Reading the interface of a minibinder for a putative aldolase

The target is a putative 4-hydroxy-4-methyl-2-oxoglutarate aldolase from Actinomycetes, and the starting design is a 63-residue minibinder. All structures here are computed, and the effect of each replacement is inferred from prediction rather than measured.

Target sequence: MDDDARLRSLAARVRTADVVDAMGRFHRHRCHLTDLRSPTPERQLFGPAVTISYLPSCRQNMPTDQYNFADLFSEAIRDKGPGHVLVLASNGYPDTSLCGKAKLSLVGAHGLAGILADGRLRDFAELAEFDFAAYCRGEAVRWGGDVVTPFEANRPVMVSGVLVRPGDYVFADAAGAAVIPAPEVLAVLEEAVNVVNEEDSFVEMNLPTRNDGEPRSRPGEQAAR

Starting design: SIRLRFNSSNSRLFEILLALTRVFEANGDEPLSSEEMREIARRVVPDATDDDIDAVVEILRRS

Predicted structure:
């Protein structure tokens, strides 16, 4: 099994909460996002990041023949295989549309795993027809190009207060997202599987039969405060 | 009907889609008609087949 297949196999066995718990055993910084929406919340997103940052639109300084999604997308995926995650950083515009169906068809056409954005996306019903996953701040009802313009590809970005560098791994599902540094991704996913196994062993050990039918309180949840 | 996949080699479909997206942006993200999209695709990707162009136009049009 090659390394990419091994990572995907581990990722399929865990949820974002397990990854965040595992990262709490390693990391020294916040690494997770909440308040995400998806046109396809049943789909997991997992893969290494390519990034596009947006800046407030200024027509004089950001002419469309130099600053456009098509050219920056091309730059972001250059020499990148399928399975990457496109990370769209709004730079403080969480309610603005960053892309819709036309631009995001390129994500499917290149075979990217999907999108993580800290802004909004248009056309959720049509996005659900693609075979990728998408996590963002919600559906946008209007075009956002008068508010923000795509500016740079493959630079470090901040998405909802979390650093994402190109090559960092994005893990997302309906509960939220986690960003995992590339050198740690295997160890983090292996530990996330251990978290799942520990929870299963704890539940099996601590749920004896009760004649009153009430479930037991889980030990330690109240003590974590 | 929107499921578009490329093989690992350079795909004519991706090239057409990228070119049309760039023109779409140059037009202020205003929709292009199907005939406008076909005309641009033939001009920008002259070795594109009609089948390739039809596939991309179908992805980009709204029903």
């Amino acid at each position: 099994m090659d390394d990419d297949a091994r990572l995907r196999s581990l990722a399929a066995r865990v949820r974002t909460a397990d990854v965040v718990d595992a990262m709490g055993r390693f990391h020294r910084h916040r690494c997770h996002l909440t308040d995400l929406r998806s046109p396809t919340p049943e789909r997991q997103l997992f893969g290494p990041a390519v990034t596009i940052s947006y800046l407030p639109s200024c027509r004089q300084n950001m002419p469309t023949d130099q600053y456009n999604f098509a050219d920056l997308f091309s730059e972001a995926i250059r020499d990148k295989g399928p399975g990457h995650v496109l990370v769209l950083a709004s730079n403080g515009y969480p309610d603005t549309s960053l892309c819709g169906k036309a631009k995001l068809s390129l994500v499917g056409a290149h075979g990217l795993a999907g999108i993580l954005a800290d802004g909004r996306l248009r056309d959720f019903a049509e996005l659900a027809e693609f075979d990728f996953a998408a996590y963002c701040r919600g559906e946008a009802v209007r075009w956002g190009g008068d508010v923000v313009t795509p500016f740079e590809a493959n630079r470090p970005v901040m998405v909802s207060g979390v650093l994402v560098r190109p090559g960092d791994y994005v893990f997302a599902d309906a509960a939220g997202a986690a960003v995992i540094p590339a050198p740690e991704v295997l160890a983090v996913l292996e530990e996330a599987v251990n978290v799942v196994n520990e929870e299963d062993s704890f539940v099996e050990m601590n749920l004896p039969t009760r004649n009153d039918g009430e479930p037991r309180s889980r030990p330690g949840e109240q003590a974590a405060r | 009907s929107i499921r578009l996949r490329f093989n690992s080699s350079n795909s004519r479909l991706f090239e057409i889609l990228l070119a049309l997206t760039r023109v779409f942006e140059a037009n202020g993200d205003e929709p292009l008609s199907s005939e406008e999209m076909r005309e641009i695709a033939r001009r920008v990707v002259p070795d594109a087949t009609d089948d390739d162009i039809d596939a991309v136009v179908e992805i980009l049009r709204r029903s």

The binder's first helix lies across the target's helices. Its F14, L17, L18 and T21 cover a largely nonpolar surface that includes target A70, F73, I77, L106 and A109. Further along, binder R22 forms a salt bridge with target D71, while binder E25 and D29 pair with target K103. The binder's N-terminal loop reaches target A109 and E129 to D131, and its third helix meets target K101 and A102 through I59 and L60.

Each step makes one or more replacements in the baseline, the best design so far. Residues numbered above 63 always belong to the target.

Is there any predicted binding penalty from L18→W? Yes, a large one. In the first helix, leucine rests against target A70 and L106. Tryptophan keeps A70 and hydrogen-bonds to D71, but it leaves L106, and binder F14 loses target F73 and I77. The bulky ring seems to unsettle the nonpolar patch.

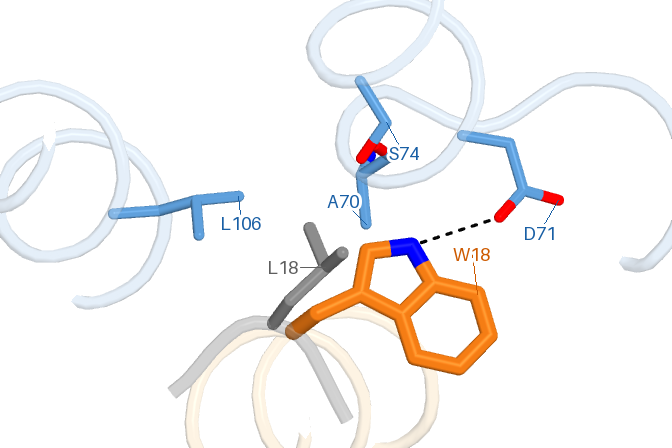
L18→W beside target A70, D71, S74 and L106, with the old side chain gray, the new one orange and the target's residues blue. Here and below, any dashes link polar atoms that lie close in one sampled model; the description keeps to bonds found in a majority of the models.

Is L4→Y a neutral change as far as predicted binding goes? No, it is beneficial. This loop leucine only grazes target G108 and A109. Tyrosine, with its broad ring and hydroxyl, hydrogen-bonds to K101 and lies against K101, E129 and F130. The backbones of binder R3 and Y4 also bond to that of target E129, so the loop appears better anchored. This variant becomes the baseline.

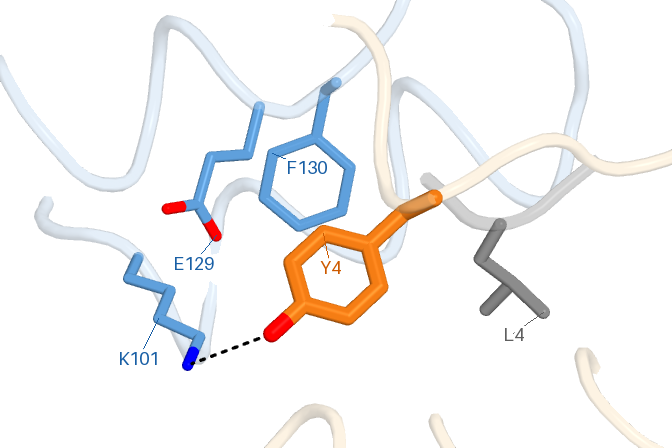
L4→Y near target K101, E129 and F130, with the old binder laid onto the new pose.

In your opinion, does I2→A/L17→Q push the predicted affinity up or down? Down, by a long way. Alanine gives up the loop's contact with target D131. In the first helix, glutamine hydrogen-bonds to target S105, which leucine simply leans on, and also touches L106. The pose shifts and the loop's backbone bonds to E129 vanish, though the blame cannot be divided between the replacements.

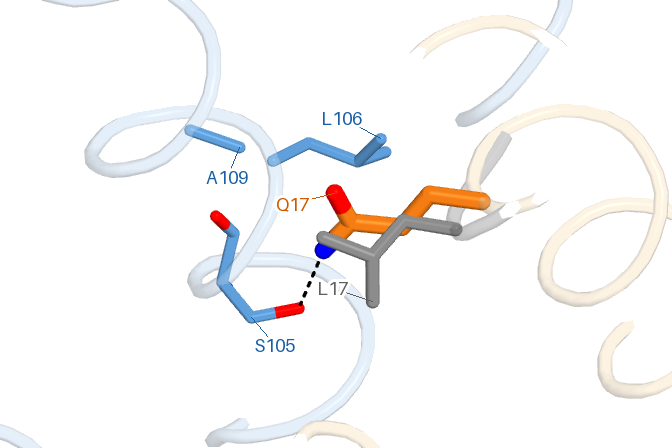
L17→Q with target S105, L106 and A109.

Determine whether predicted binding rises after L18→F. No, it falls steeply. Phenylalanine keeps target A70 but trades L106 for D71, and binder R3 loses its backbone bond to E129. As with tryptophan, a rigid aromatic ring probably fits this spot less well than a branched aliphatic chain.

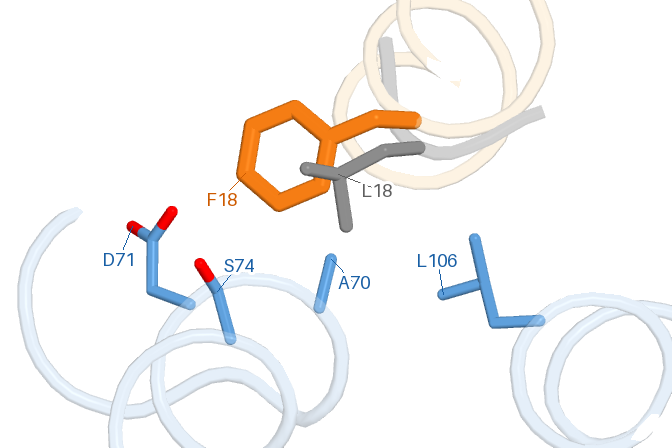
L18→F with target A70, D71, S74 and L106.

Is the F6→L variant predicted to be a stronger or weaker binder than the baseline? Weaker. The loop's phenylalanine spans target G108, A109 and F130, whereas leucine reaches only A109. Binder R3 and Y4 also lose their backbone bonds to E129, suggesting that the ring helps seat the loop.

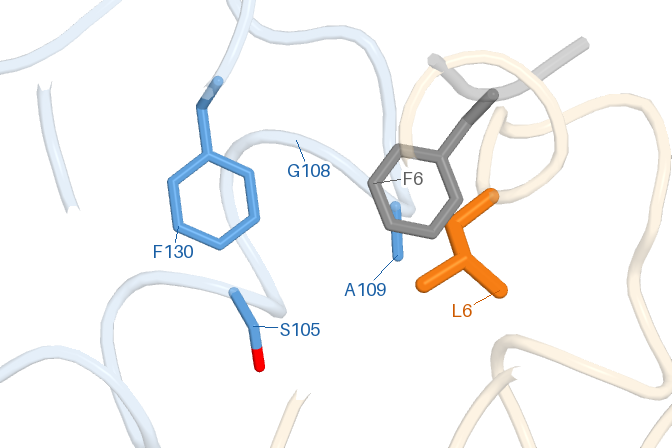
F6→L with target S105, G108, A109 and F130.

Would you keep the T21→V variant or drop it? Either way, predicted binding hardly shifts. Valine, similar in shape to threonine but without the hydroxyl, keeps target K103 and L106 and lets go of A70. Binder L17 picks up L106, while I2 and R3 lose some contacts. The hydroxyl seems dispensable, and the baseline stays as it is.

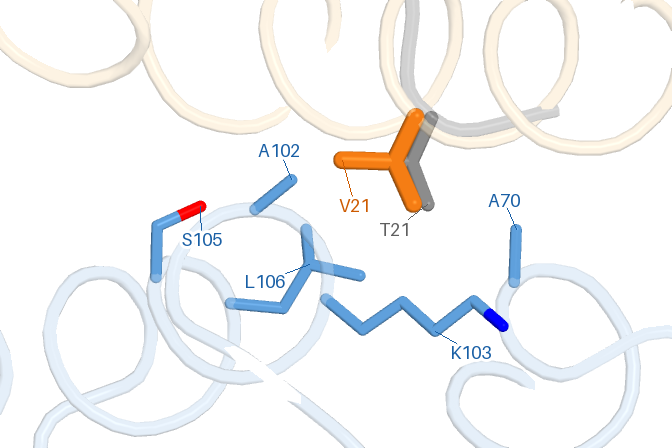
T21→V with target A70, A102, K103, S105 and L106.

Does I2→N/R22→S carry any predicted binding penalty? Yes, it does. Asparagine leaves target D131 and merely brushes E129. In the first helix, serine is too short to reproduce arginine's salt bridge with D71 or its hydrogen bond to the D65 backbone. Losing that polar anchor is a plausible cause, but neither replacement is tested alone.

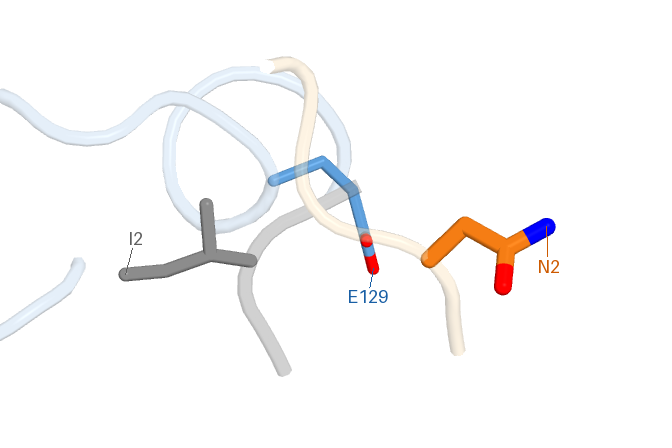
I2→N near target E129, with the old binder laid onto the new pose.

Is R3→M neutral for predicted binding? No, it is detrimental. The loop's arginine holds target E129 through both a salt bridge and a backbone hydrogen bond. Uncharged methionine settles against F130 instead, and binder Y4 loses its own backbone bond to E129. Charge pairing probably helps keep the two chains aligned.

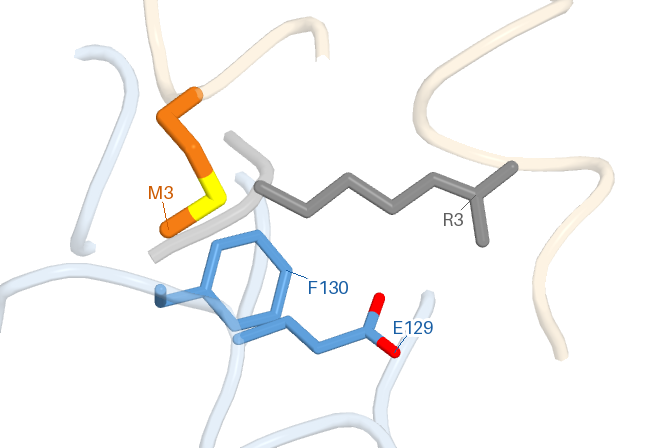
R3→M with target E129 and F130.

What is your view: does L17→A move the predicted affinity up or down? Sharply down. Leucine lies against target S105, while alanine scarcely reaches L106, and binder R3 loses its salt bridge and backbone bond to E129. A lone methyl group likely leaves too much space unfilled beside the target's helix.

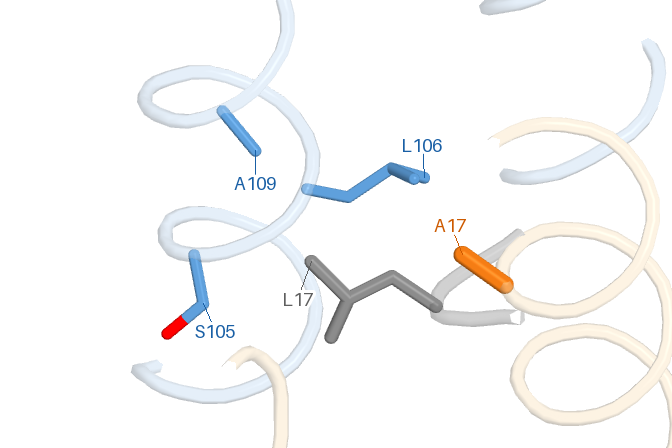
L17→A with target S105, L106 and A109.

Work out whether predicted binding rises after S8→P/L18→F. No, it falls a long way. In the baseline, the loop's S8 has no lasting contact and L18 sits on target A70 and L106. The variant cannot be placed reliably, so there are no new contacts to interpret. L18→F is already very costly alone, which leaves the proline's effect unknown.

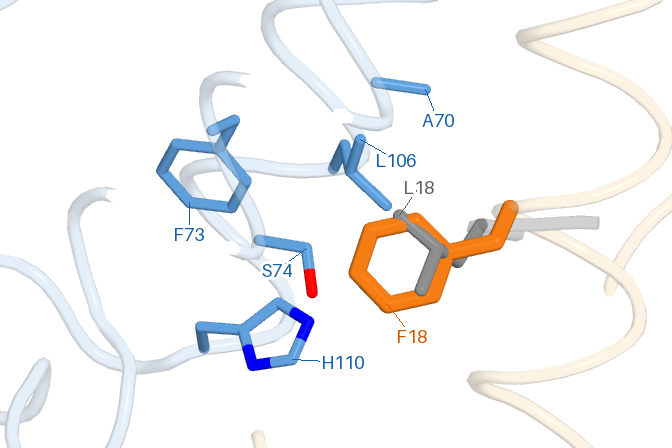
L18→F with target A70, F73, S74, L106 and H110.

Is the F14→Y/L60→I variant expected to bind more strongly or more weakly than the baseline? Far more weakly. Binder F14 nestles among target F73, I77, L106, A109 and H110, and L60 covers A102. No trustworthy pose emerges for the variant. A hydroxyl could be awkward in that mostly nonpolar pocket, or isoleucine's branching could disturb the third helix, but the two cannot be separated.

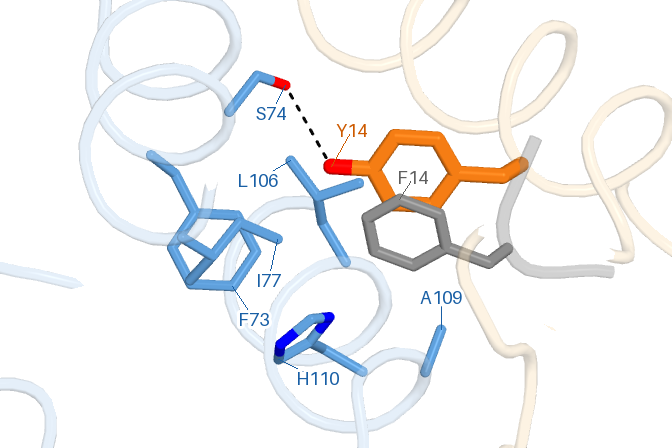
F14→Y with target F73, S74, I77, L106, A109 and H110.

Should the S8→P/T21→V variant be kept or dropped? Keep it; predicted binding improves greatly. Unlike serine, proline lightly touches target P82, A109, H110 and G111. Valine holds K103 and L106 but not A70, and binder L17 regains L106. Since T21→V alone is neutral, the proline appears to make the difference, at least alongside valine. Such faint contacts explain little, but its ring may stiffen the loop leading into the first helix. Both replacements enter the baseline.

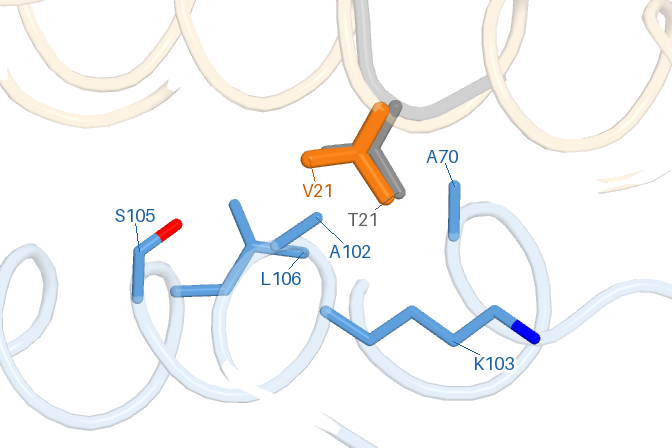
T21→V with target A70, A102, K103, S105 and L106.

Is any binding penalty expected from I59→V? Yes, a heavy one. In the third helix, isoleucine rests on target F130 and bonds through its backbone to K101. Valine, a carbon shorter, only skims S105 and F130, and binder Y4 loses its hold on K101. The longer side chain may support the junction where helix, loop and target meet.

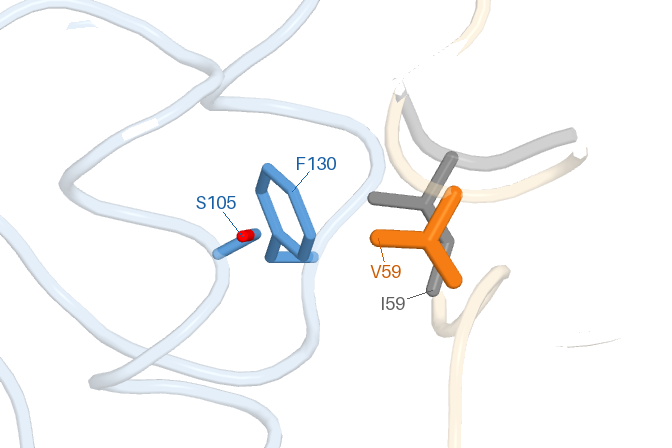
I59→V with target S105 and F130.

As far as predicted binding goes, is I2→G/L18→F neutral? No, it is detrimental. Glycine reduces isoleucine's packing on target F130 and D131 to glancing contact. Phenylalanine retains A70 and S74 but again misses L106, and binder F14 loses target I77. This echoes the earlier aromatic replacements at position 18, although the glycine may contribute.

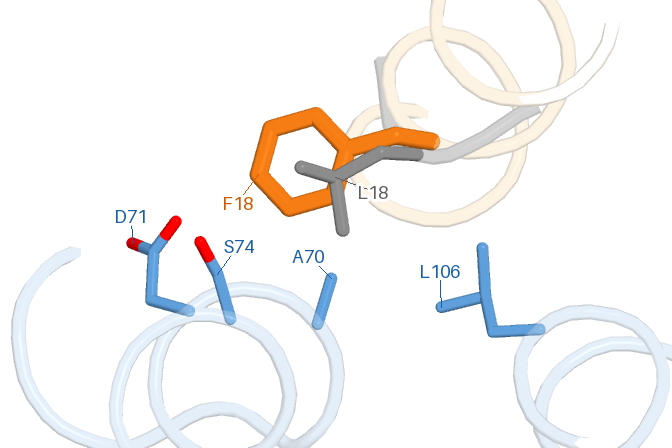
L18→F with target A70, D71, S74 and L106.

Would you say I2→L sends the predicted affinity up or down? Down. Leucine keeps target D131 but loses F130, even as binder Y4 gains a hydrogen bond to E126. The isomers differ only in branching, so shape may matter here, but these small contact changes do not clearly explain the drop.

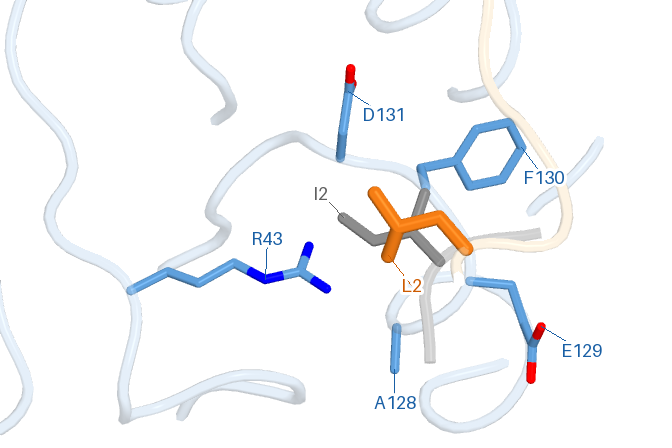
I2→L with target R43, A128, E129, F130 and D131.

Determine whether I2→G/L17→T raises predicted binding. No, it stays about flat. Glycine gives up the packing on target F130 and D131, but binder R3 and Y4 gain polar contacts with E126. Threonine keeps leucine's partners, S105 and L106, and adds A109. Gains may offset losses, so neither replacement is shown to be neutral alone. The baseline is unchanged.

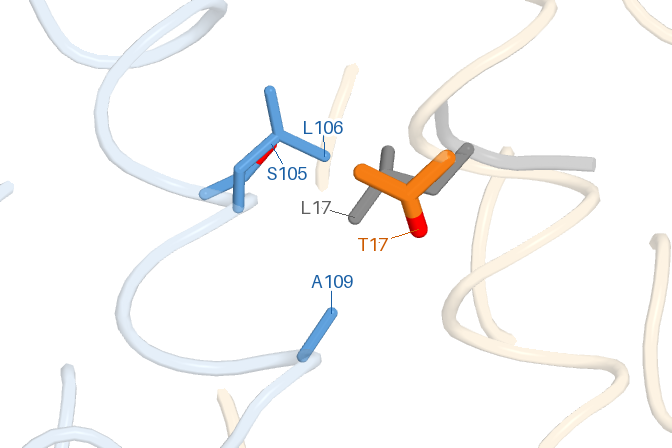
L17→T with target S105, L106 and A109.

Against the baseline, is L18→F/I59→V a stronger or weaker predicted binder? Much weaker. Phenylalanine once more loses target L106, and valine keeps F130 but lacks the backbone bond to K101. Binder I2 also comes away from the target, and a new salt bridge from binder R5 to D131 evidently cannot compensate. Each replacement is also costly by itself.

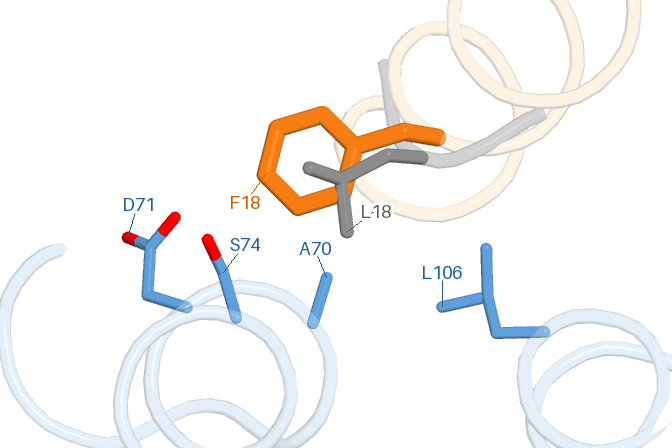
L18→F with target A70, D71, S74 and L106.

Would you keep or drop the I2→G/F6→L variant? Drop it; predicted binding suffers. Glycine loses target F130 and D131, and binder Y4 loses its hydrogen bond to K101. Here leucine retains phenylalanine's partners, G108, A109 and F130, so lost reach is not the explanation. The result agrees with F6→L alone, but the glycine's share is unknown.

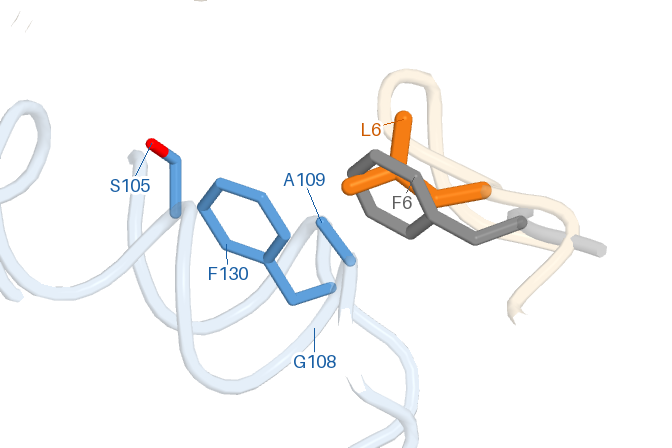
F6→L with target S105, G108, A109 and F130.

The best design overall carries L4→Y/S8→P/T21→V. It is predicted to bind far better than the starting design, with a confidently modelled interface.

Final design: SIRYRFNPSNSRLFEILLALVRVFEANGDEPLSSEEMREIARRVVPDATDDDIDAVVEILRRS

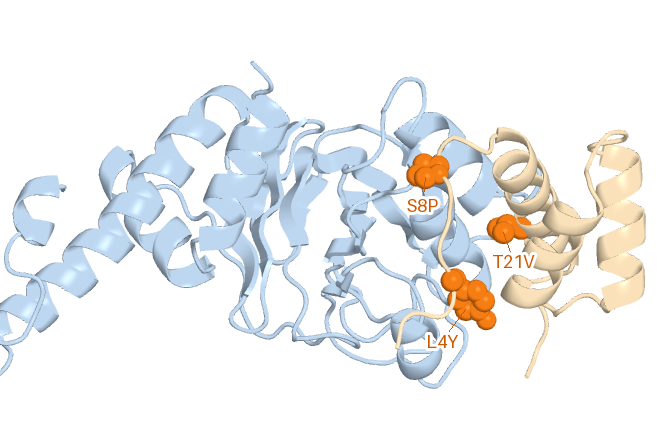
The whole final complex, with the target pale blue, the binder pale orange and the side chains that differ from the start as orange spheres.

For this target, the predictions favor a closely fitted nonpolar helix face around target L106. On the binder, that means phenylalanine at 14, leucine at 18 and a side chain larger than alanine at 17, where leucine serves and threonine is tolerated alongside I2→G. Valine or threonine suits 21. Binder R22, E25 and D29 supply charges complementary to target D71 and K103, although their individual contributions are untested.

The predictions also favor a loop fastened along target E129 and F130, with arginine at 3, tyrosine at 4, phenylalanine at 6 and isoleucine rather than leucine at 2. Proline at 8 is favored together with valine at 21, and isoleucine at 59 completes the contact with target K101 and F130. They disfavor aromatic rings at 18, removing the charge at 3, trimming 17 to alanine, and even modest shortening at 6 or 59.